# A nanobody against an SRPBCC family protein

The target was an SRPBCC family protein from a Gammaproteobacteria bacterium. Its site combined a helical face (T110, G113, G114, L117, E121), largely nonpolar strand and loop residues (M32, M47, V50, I53, I78), and the acidic E55.

Target sequence: MQSIRLEQELACPASAVWEIVSDVCRSDWVPMVDAIALDGDVRSFEMAGVGSIQERILEVDHDALRLRYSAISTPANIEHHLATICIVPDGDSCVLQWTTEIAPDQYADTVRGGMQLSIAELRKVLEP

Starting nanobody: QVQLAETGGGLVQPGGARTLSCAASESISRFNSMGWYRQAPGKPRELVAEITFDGSTKYGDSLKGRFTISRDNAANTVNLQMNNLAPEDTALYYCNAKLGAYGIVEDYWGQGTQVTVSS

Predicted starting complex, target first:
């Protein structure tokens, strides 16, 4: 098991970032995904080049600005996946902190790459 | 659709140098890695150089020291500097980008650019 941690400083208020992140069906910042469906606490989507993904939303904490989720159905044989996104306010800006636990270790590079891609798309969505 | 475009190929004399450039239709920061592969006629495609999103590099076994891969985020290109070229370096050179998630990797390839080393 590996733990991947990324941080991104964002030149916008934490509330603007959290509005996007907490909307768990919003796909315009999720690479290779056109639409996300939610049934209860499980979101489902097709990811181009990857396949069908289901994720369980474990926590949406609007006070802590924290989202936690886990992949529960994936084309590859993932043994463990737990992701946490926190938005930390810093005046008129903020820091996005994203941690993902992944097993087996050989999948870490694709998970890290996907997280980096999503951060790049999020920055585009946040730009005026 | 990710598109990769190679430039910089052509005829070069033995001992010469050449820089190949790969432009992407999307930001190069979006890929897990980008790299260069080459294929001579009748031979399998082989790795020349690869650079990951964190800047780590990997080279084909006999190519390190002569070839250098670099990323130019401002130009949105991945470049291959080739020095001391020899006839055995004659090949079609392909840009590659790897994109993936959840343990699955998709490869994207350019059309290739020919490098020919001859007197």
């Amino acid at each position: 098991m590996q733990s991947i941690r990324l941080e991104q400083e964002l030149a916008c208020p934490a509330s603007a970032v959290w509005e996007i992140v907490s909307d768990v069906c919003r796909s315009d910042w999720v690479p290779m995904v056109d639409a996300i469906a939610l049934d209860g606490d499980v979101r489902s989507f097709e990811m181009a080049g990857v396949g069908s993904i289901q994720e369980r939303i474990l926590e949406v904490d609007h006070d802590a600005l924290r989202l936690r989720y886990s992949a529960i159905s994936t084309p590859a044989n993932i043994e463990h996946h737990l992701a946490t996104i926190c938005i930390v306010p810093d005046g008129d800006s903020c820091v996005l902190q994203w941690t993902t636990e992944i097993a087996p270790d050989q999948y870490a590079d694709t998970v890290r790459g996907g997280m980096q891609l999503s951060i790049a798309e999020l920055r585009k969505v946040l730009e005026p | 659709q990710v598109q990769l475009a190679e430039t910089g190929g052509g005829l070069v004399q033995p001992g010469g140098a050449r820089t190949l450039s790969c432009a992407a239709s999307e930001s190069i920061s979006r890929f897990n890695s980008m790299g260069w592969y080459r294929q001579a006629p009748g031979k399998p495609r082989e790795l020349v150089a690869e650079i990951t999103f964190d800047g780590s590099t990997k080279y084909g076994d006999s190519l390190k020291g002569r070839f250098t891969i670099s990323r130019d985020n401002a130009a949105n290109t991945v470049n291959l500097q080739m020095n001391n070229l020899a006839p055995e370096d004659t090949a079609l050179y392909y840009c590659n980008a790897k994109l993936g998630a959840y343990g699955i990797v998709e490869d994207y390839w350019g059309q290739g650019t020919q490098v020919t080393v001859s007197s």

Residues are numbered sequentially along each chain, not by an antibody convention. All structures and binding effects described here were computed, not measured. Each candidate was built from, and compared with, the baseline, the best design up to that point. Changes always refer to the binder.

## 1. F53Y/L99F

In the starting binder, F53 of CDR2 lay against target R112 and Q116, and L99 of CDR3 against M32 and L117. After F53Y/L99F, the binder was predicted to hold the target far more tightly.

Y53 met target Q116, L117 and A120, while F99 added P31, M47 and V50 to leucine's partners. Binder R30 and F31 also reached target M32, and R30 formed a salt bridge with D34. The larger ring at 99 probably filled the nonpolar patch better, although neither change was tested alone. This became the baseline.

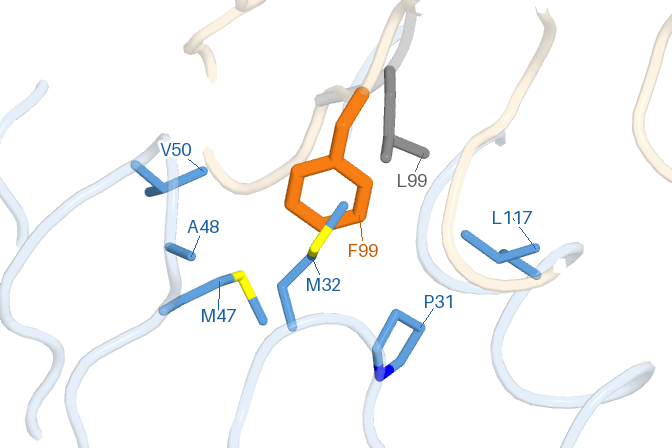
L99F beside target P31, M32, M47, V50 and L117, with the old side chain gray, the new one orange and target residues blue. In every panel, a dashed line is a polar contact in that particular model; the description keeps to bonds found in a majority of the models.

## 2. F99Y/A101L/Y102I

In CDR3, F99 occupied its nonpolar patch and A101 grazed target M47, V50 and T110. Y102 packed against M47, V50, I53, A71 and I78 and hydrogen-bonded to E55. When F99Y/A101L/Y102I was introduced, the modelled complex was much weaker.

No reliable pose emerged. Isoleucine cannot make tyrosine's hydrogen bond, but the other changes may also have contributed.

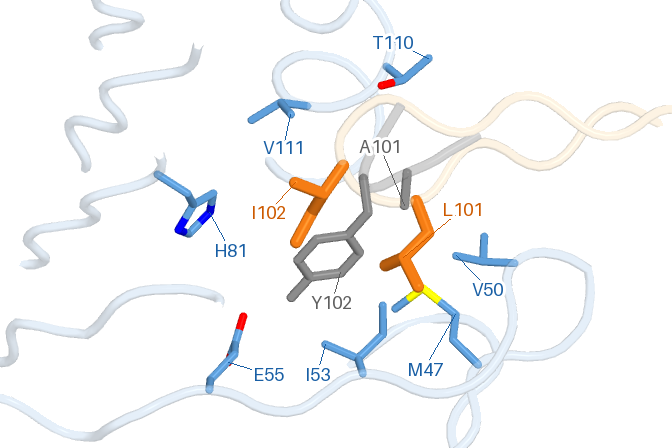
Y102I and A101L laid onto the baseline pose, near target M47, I53, E55 and T110.

## 3. F99L/G100D

Next to the ring of F99, binder G100 brushed target T110 and G114. The binder bearing F99L/G100D was predicted to engage the target far less tightly.

L99 retained only target M32, D100 lay against T110 and G113, and the R30 salt bridge disappeared. Reduced nonpolar packing was a likely cause, perhaps compounded by an acid near target D109.

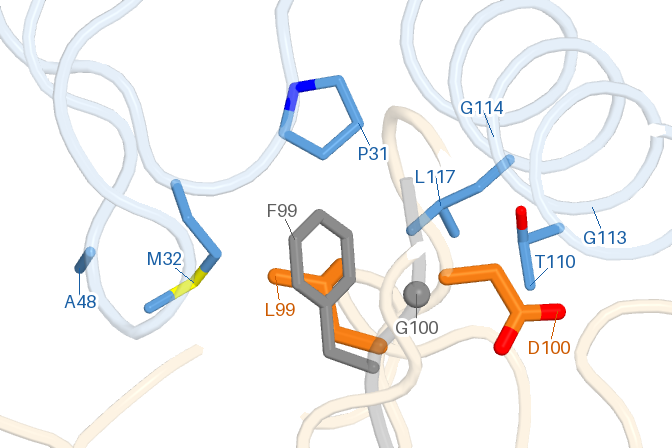
F99L and G100D with target P31, M32, T110, G113 and L117.

## 4. S29L/Y102L/G103L

S29 of CDR1 hydrogen-bonded to target K124, Y102 to E55, and the backbone of G103 to T110. With S29L/Y102L/G103L, predicted binding weakened sharply.

The binder could not be placed with confidence. The leucines removed hydrogen-bonding hydroxyls and may have restricted a loop shape that glycine allowed.

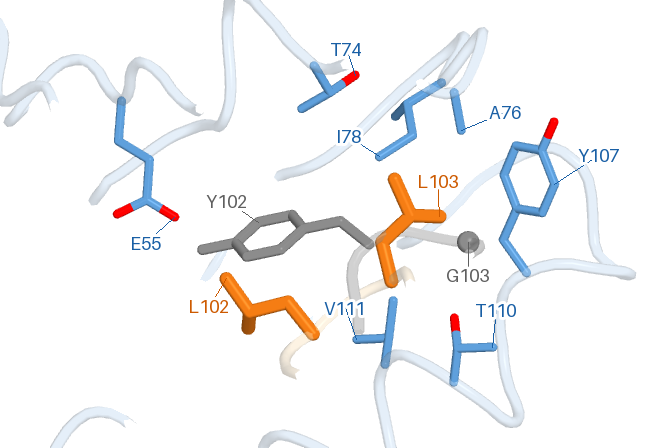
Y102L and G103L laid onto the baseline pose, near target E55, I78, Y107 and T110.

## 5. A101Q/Y102F

Binder A101 made only glancing contact, whereas Y102 combined extensive packing with its bond to target E55. The A101Q/Y102F change was predicted to hurt binding badly.

The pose was uncertain. Phenylalanine kept the ring without the hydroxyl, suggesting that the E55 bond mattered, though crowding by glutamine could equally explain the result.

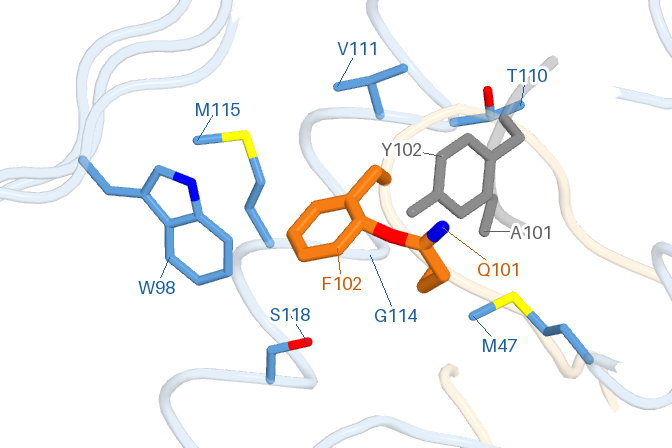
Y102F and A101Q laid onto the baseline pose, near target M47, T110, V111 and G114.

## 6. Y53N/G100H/A101W

Y53 rested on target Q116, L117 and A120, while G100 and A101 both skimmed T110. After Y53N/G100H/A101W, the binder was expected to hold on much more loosely.

No dependable pose was found. Light contact need not mean spare room, and the new rings may have crowded CDR3 while asparagine offered less packing surface at 53.

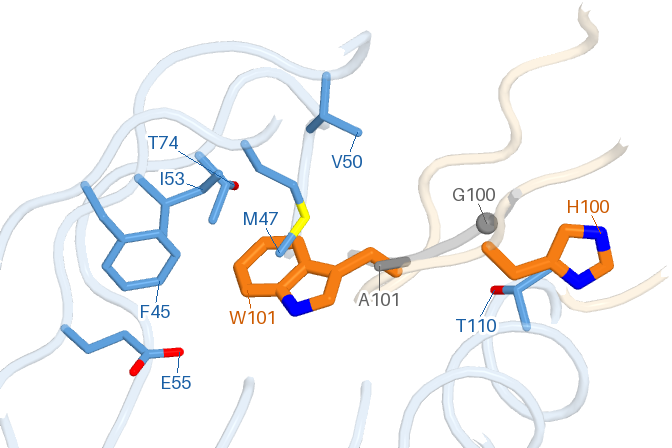
A101W and G100H with target F45, M47, V50, I53 and T110.

## 7. F99I/G100A/Y102H

The rings of F99 and Y102 shared target M47 and V50, and G100 lay lightly against the helix. When F99I/G100A/Y102H was introduced, the predicted complex was far weaker.

The binder's placement was unresolved. Shrinking both aromatic residues plausibly left the nonpolar surface poorly filled.

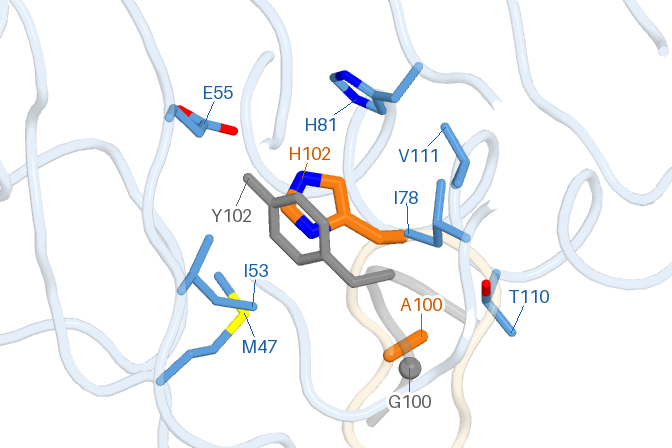
Y102H and G100A laid onto the baseline pose, near target M47, I53, E55 and T110.

## 8. S29I/G100N

S29 hydrogen-bonded to target K124, and G100 made slight contact with T110 and G114. The binder bearing S29I/G100N engaged the target much less tightly in the prediction.

There was no trustworthy pose to inspect. Loss of the serine hydroxyl may have mattered, but asparagine's effect could not be separated from it.

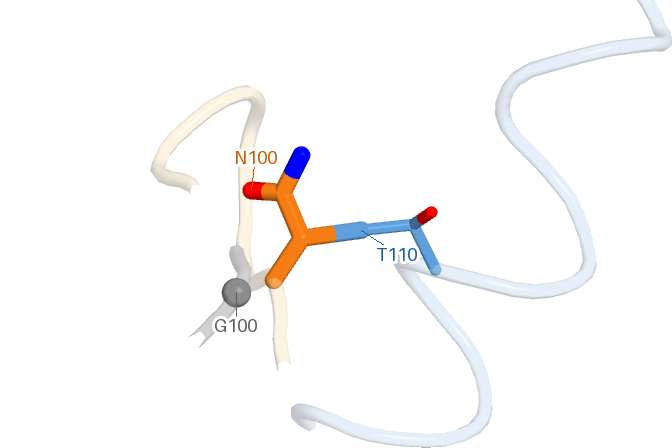
G100N beside target T110.

## 9. G100R/E106T

G100 grazed the target helix, and E106, further along CDR3, packed against target G49. With G100R/E106T, predicted binding improved.

R100 packed on target T110 and made a backbone-to-backbone hydrogen bond with G114. T106 added a hydrogen bond to the G49 backbone, and binder N32 reached L117. The new bonds probably helped secure the loop, and a more positive charge may have suited this acidic target. Both changes entered the baseline.

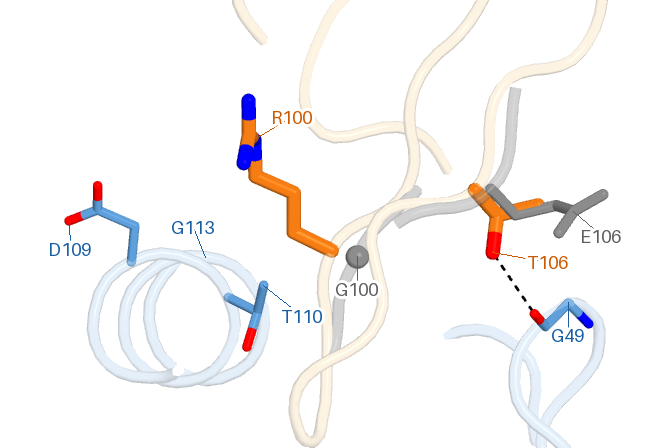
G100R and E106T with target G49, D109, T110 and G113.

## 10. V105K/D107N

In CDR3, V105 only brushed target T110, and D107 had no lasting contact. The V105K/D107N change was computed to hurt binding severely.

K105 packed on T110, N107 made no steady contact, and binder N32 lost target L117. These small shifts did not explain so large a decline, but added positive charge was evidently no general remedy.

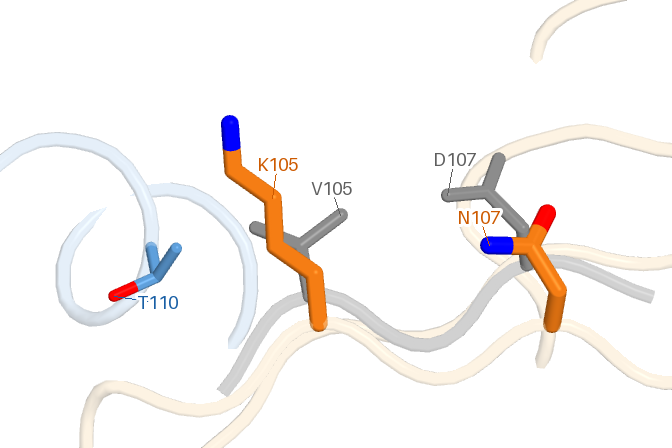
V105K and D107N with target T110.

## 11. R30H/G55D/V105K

R30 of CDR1 lay against target M32, G55 of CDR2 had no steady partner, and V105 skimmed T110. After R30H/G55D/V105K, the modelled binder held on far more loosely.

H30 kept M32 and K105 packed on T110, but F99 lost target P31, and Y102 lost F45 and A71. Since the preceding candidate also carried V105K, lysine may have disturbed CDR3, though it was never tested alone.

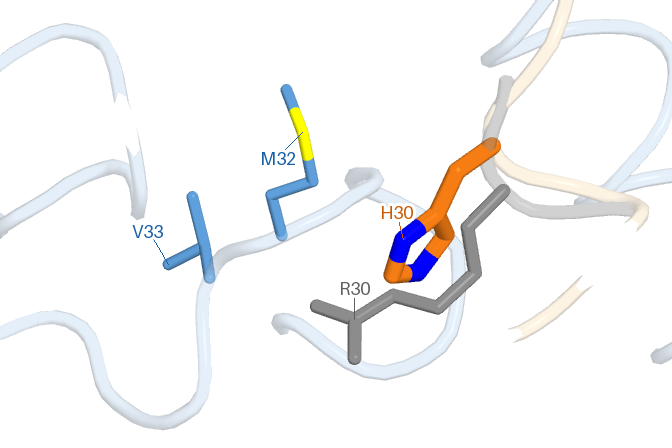
R30H beside target M32 and V33.

## 12. R30H/S33T/K98V

R30 packed on target M32, while neither S33 of CDR1 nor K98 of CDR3 touched the target consistently. When R30H/S33T/K98V was introduced, the predicted complex was tighter.

H30 now met target P31, M32 and E121, and binder E26 reached M32, although F99 lost P31. T33 and V98 made no steady contacts and may have acted by shaping the loops. R30H had also appeared in a much weaker prediction, so its effect probably depended on the accompanying changes. This candidate became the baseline.

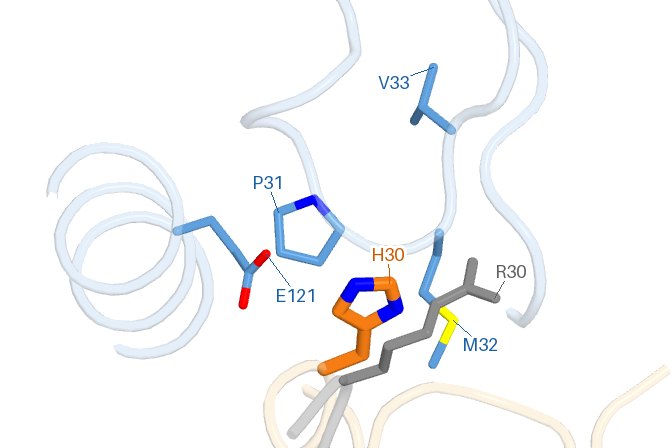
R30H with target P31, M32, V33 and E121.

## 13. S27G/R100I

S27 of CDR1 grazed target K124, while R100 packed on T110 and bonded to the G114 backbone. The binder bearing S27G/R100I was expected to engage the target far less tightly.

I100 kept T110 but lost the backbone bond, and G27 had no steady contact. Binder H30 also lost target M32, and N32 lost G113. Branched isoleucine may have shifted the CDR3 backbone, or glycine may have loosened CDR1.

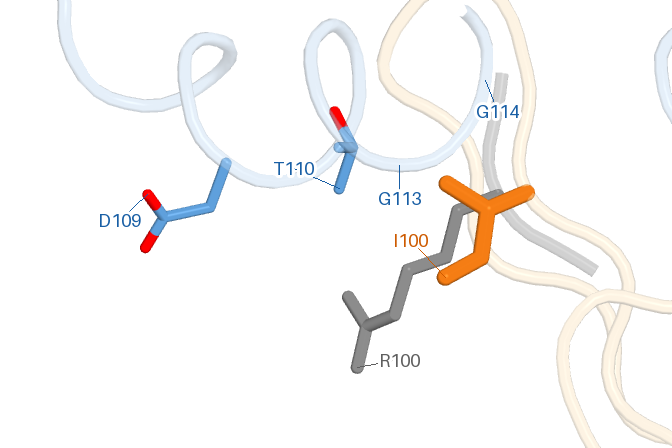
R100I with target D109, T110, G113 and G114.

## 14. S27N/Y102R/T106S

S27 lay at the edge of target K124, and T106 bonded to the G49 backbone. Y102 sat among F45, M47, I53, A71 and I78, bonded to E55. With S27N/Y102R/T106S, computed binding weakened greatly.

No convincing pose resulted. Arginine could in principle pair with E55, but probably fitted the nonpolar surroundings poorly.

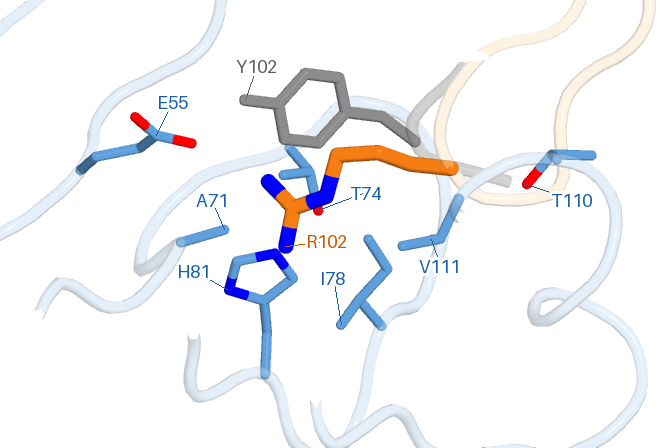
Y102R laid onto the baseline pose, near target E55, A71, T74 and I78.

## 15. F99W/G103A/Y108T

F99 packed on target M32, M47, V50 and L117, the G103 backbone bonded to T110, and Y108 brushed A48 and G49. The F99W/G103A/Y108T change was predicted to hurt binding substantially.

W99 kept M32 but otherwise moved to target A48 and G49, hydrogen-bonding to the A48 backbone. A103 traded the T110 bond for packing on I78 and Y107, T108 made no steady contact, and R100 lost its G114 bond. The added bulk at 99 and 103 probably displaced the loop.

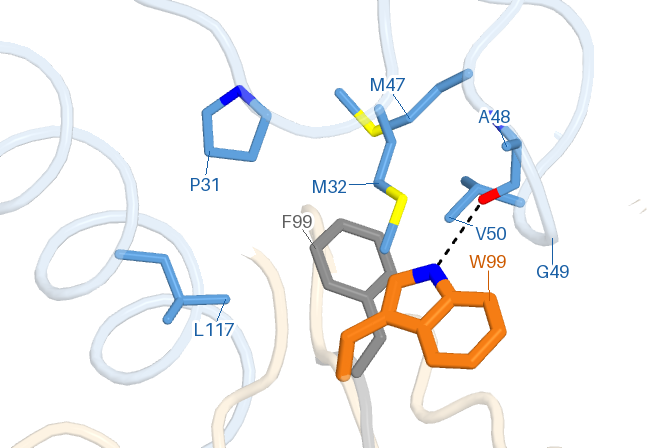
F99W with target M32, M47, A48, G49, V50 and L117.

## What this target wants from a binder

Candidate 12 was the best overall, carrying R30H/S33T/F53Y/K98V/L99F/G100R/E106T. It had a confidently modelled interface and was predicted to bind far better than the starting nanobody.

Final sequence: QVQLAETGGGLVQPGGARTLSCAASESISHFNTMGWYRQAPGKPRELVAEITYDGSTKYGDSLKGRFTISRDNAANTVNLQMNNLAPEDTALYYCNAVFRAYGIVTDYWGQGTQVTVSS

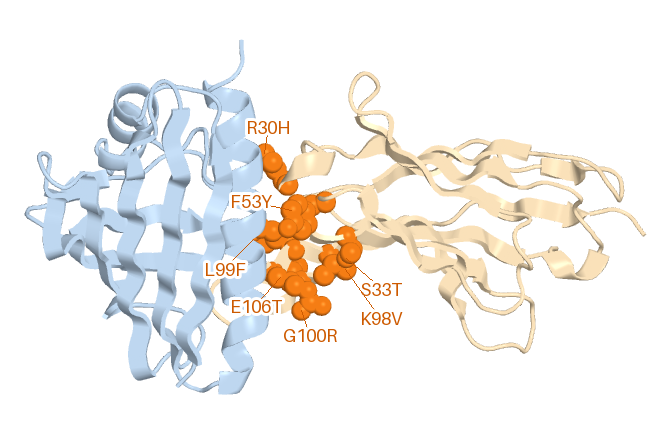
The final complex, with the target pale blue, the binder pale orange and side chains that differ from the start as orange spheres.

The predictions favored an interface carried by CDR3. Position 99 suited phenylalanine, spanning target M32, M47, V50 and L117. Position 102 suited tyrosine, with its ring among nonpolar residues and its hydroxyl at E55. Small residues were favored at 101 and 103, with I104 packing on V50 and A76. R100, G103 and T106 supplied hydrogen bonds to target G114, T110 and G49, respectively.

Outside CDR3, the preferred design placed Y53 against target Q116 and L117, H30 against P31, M32 and E121, and N32 against G113 and L117. The small, polar S29 bonded to E121 and K124.

The predictions disfavored replacing F99 or Y102, enlarging A101 or G103, putting a nonpolar residue at 29, and placing lysine at 105. At 100, only the arginine-bearing candidate improved on glycine. Because every candidate combined changes, these preferences remain inferences about individual positions.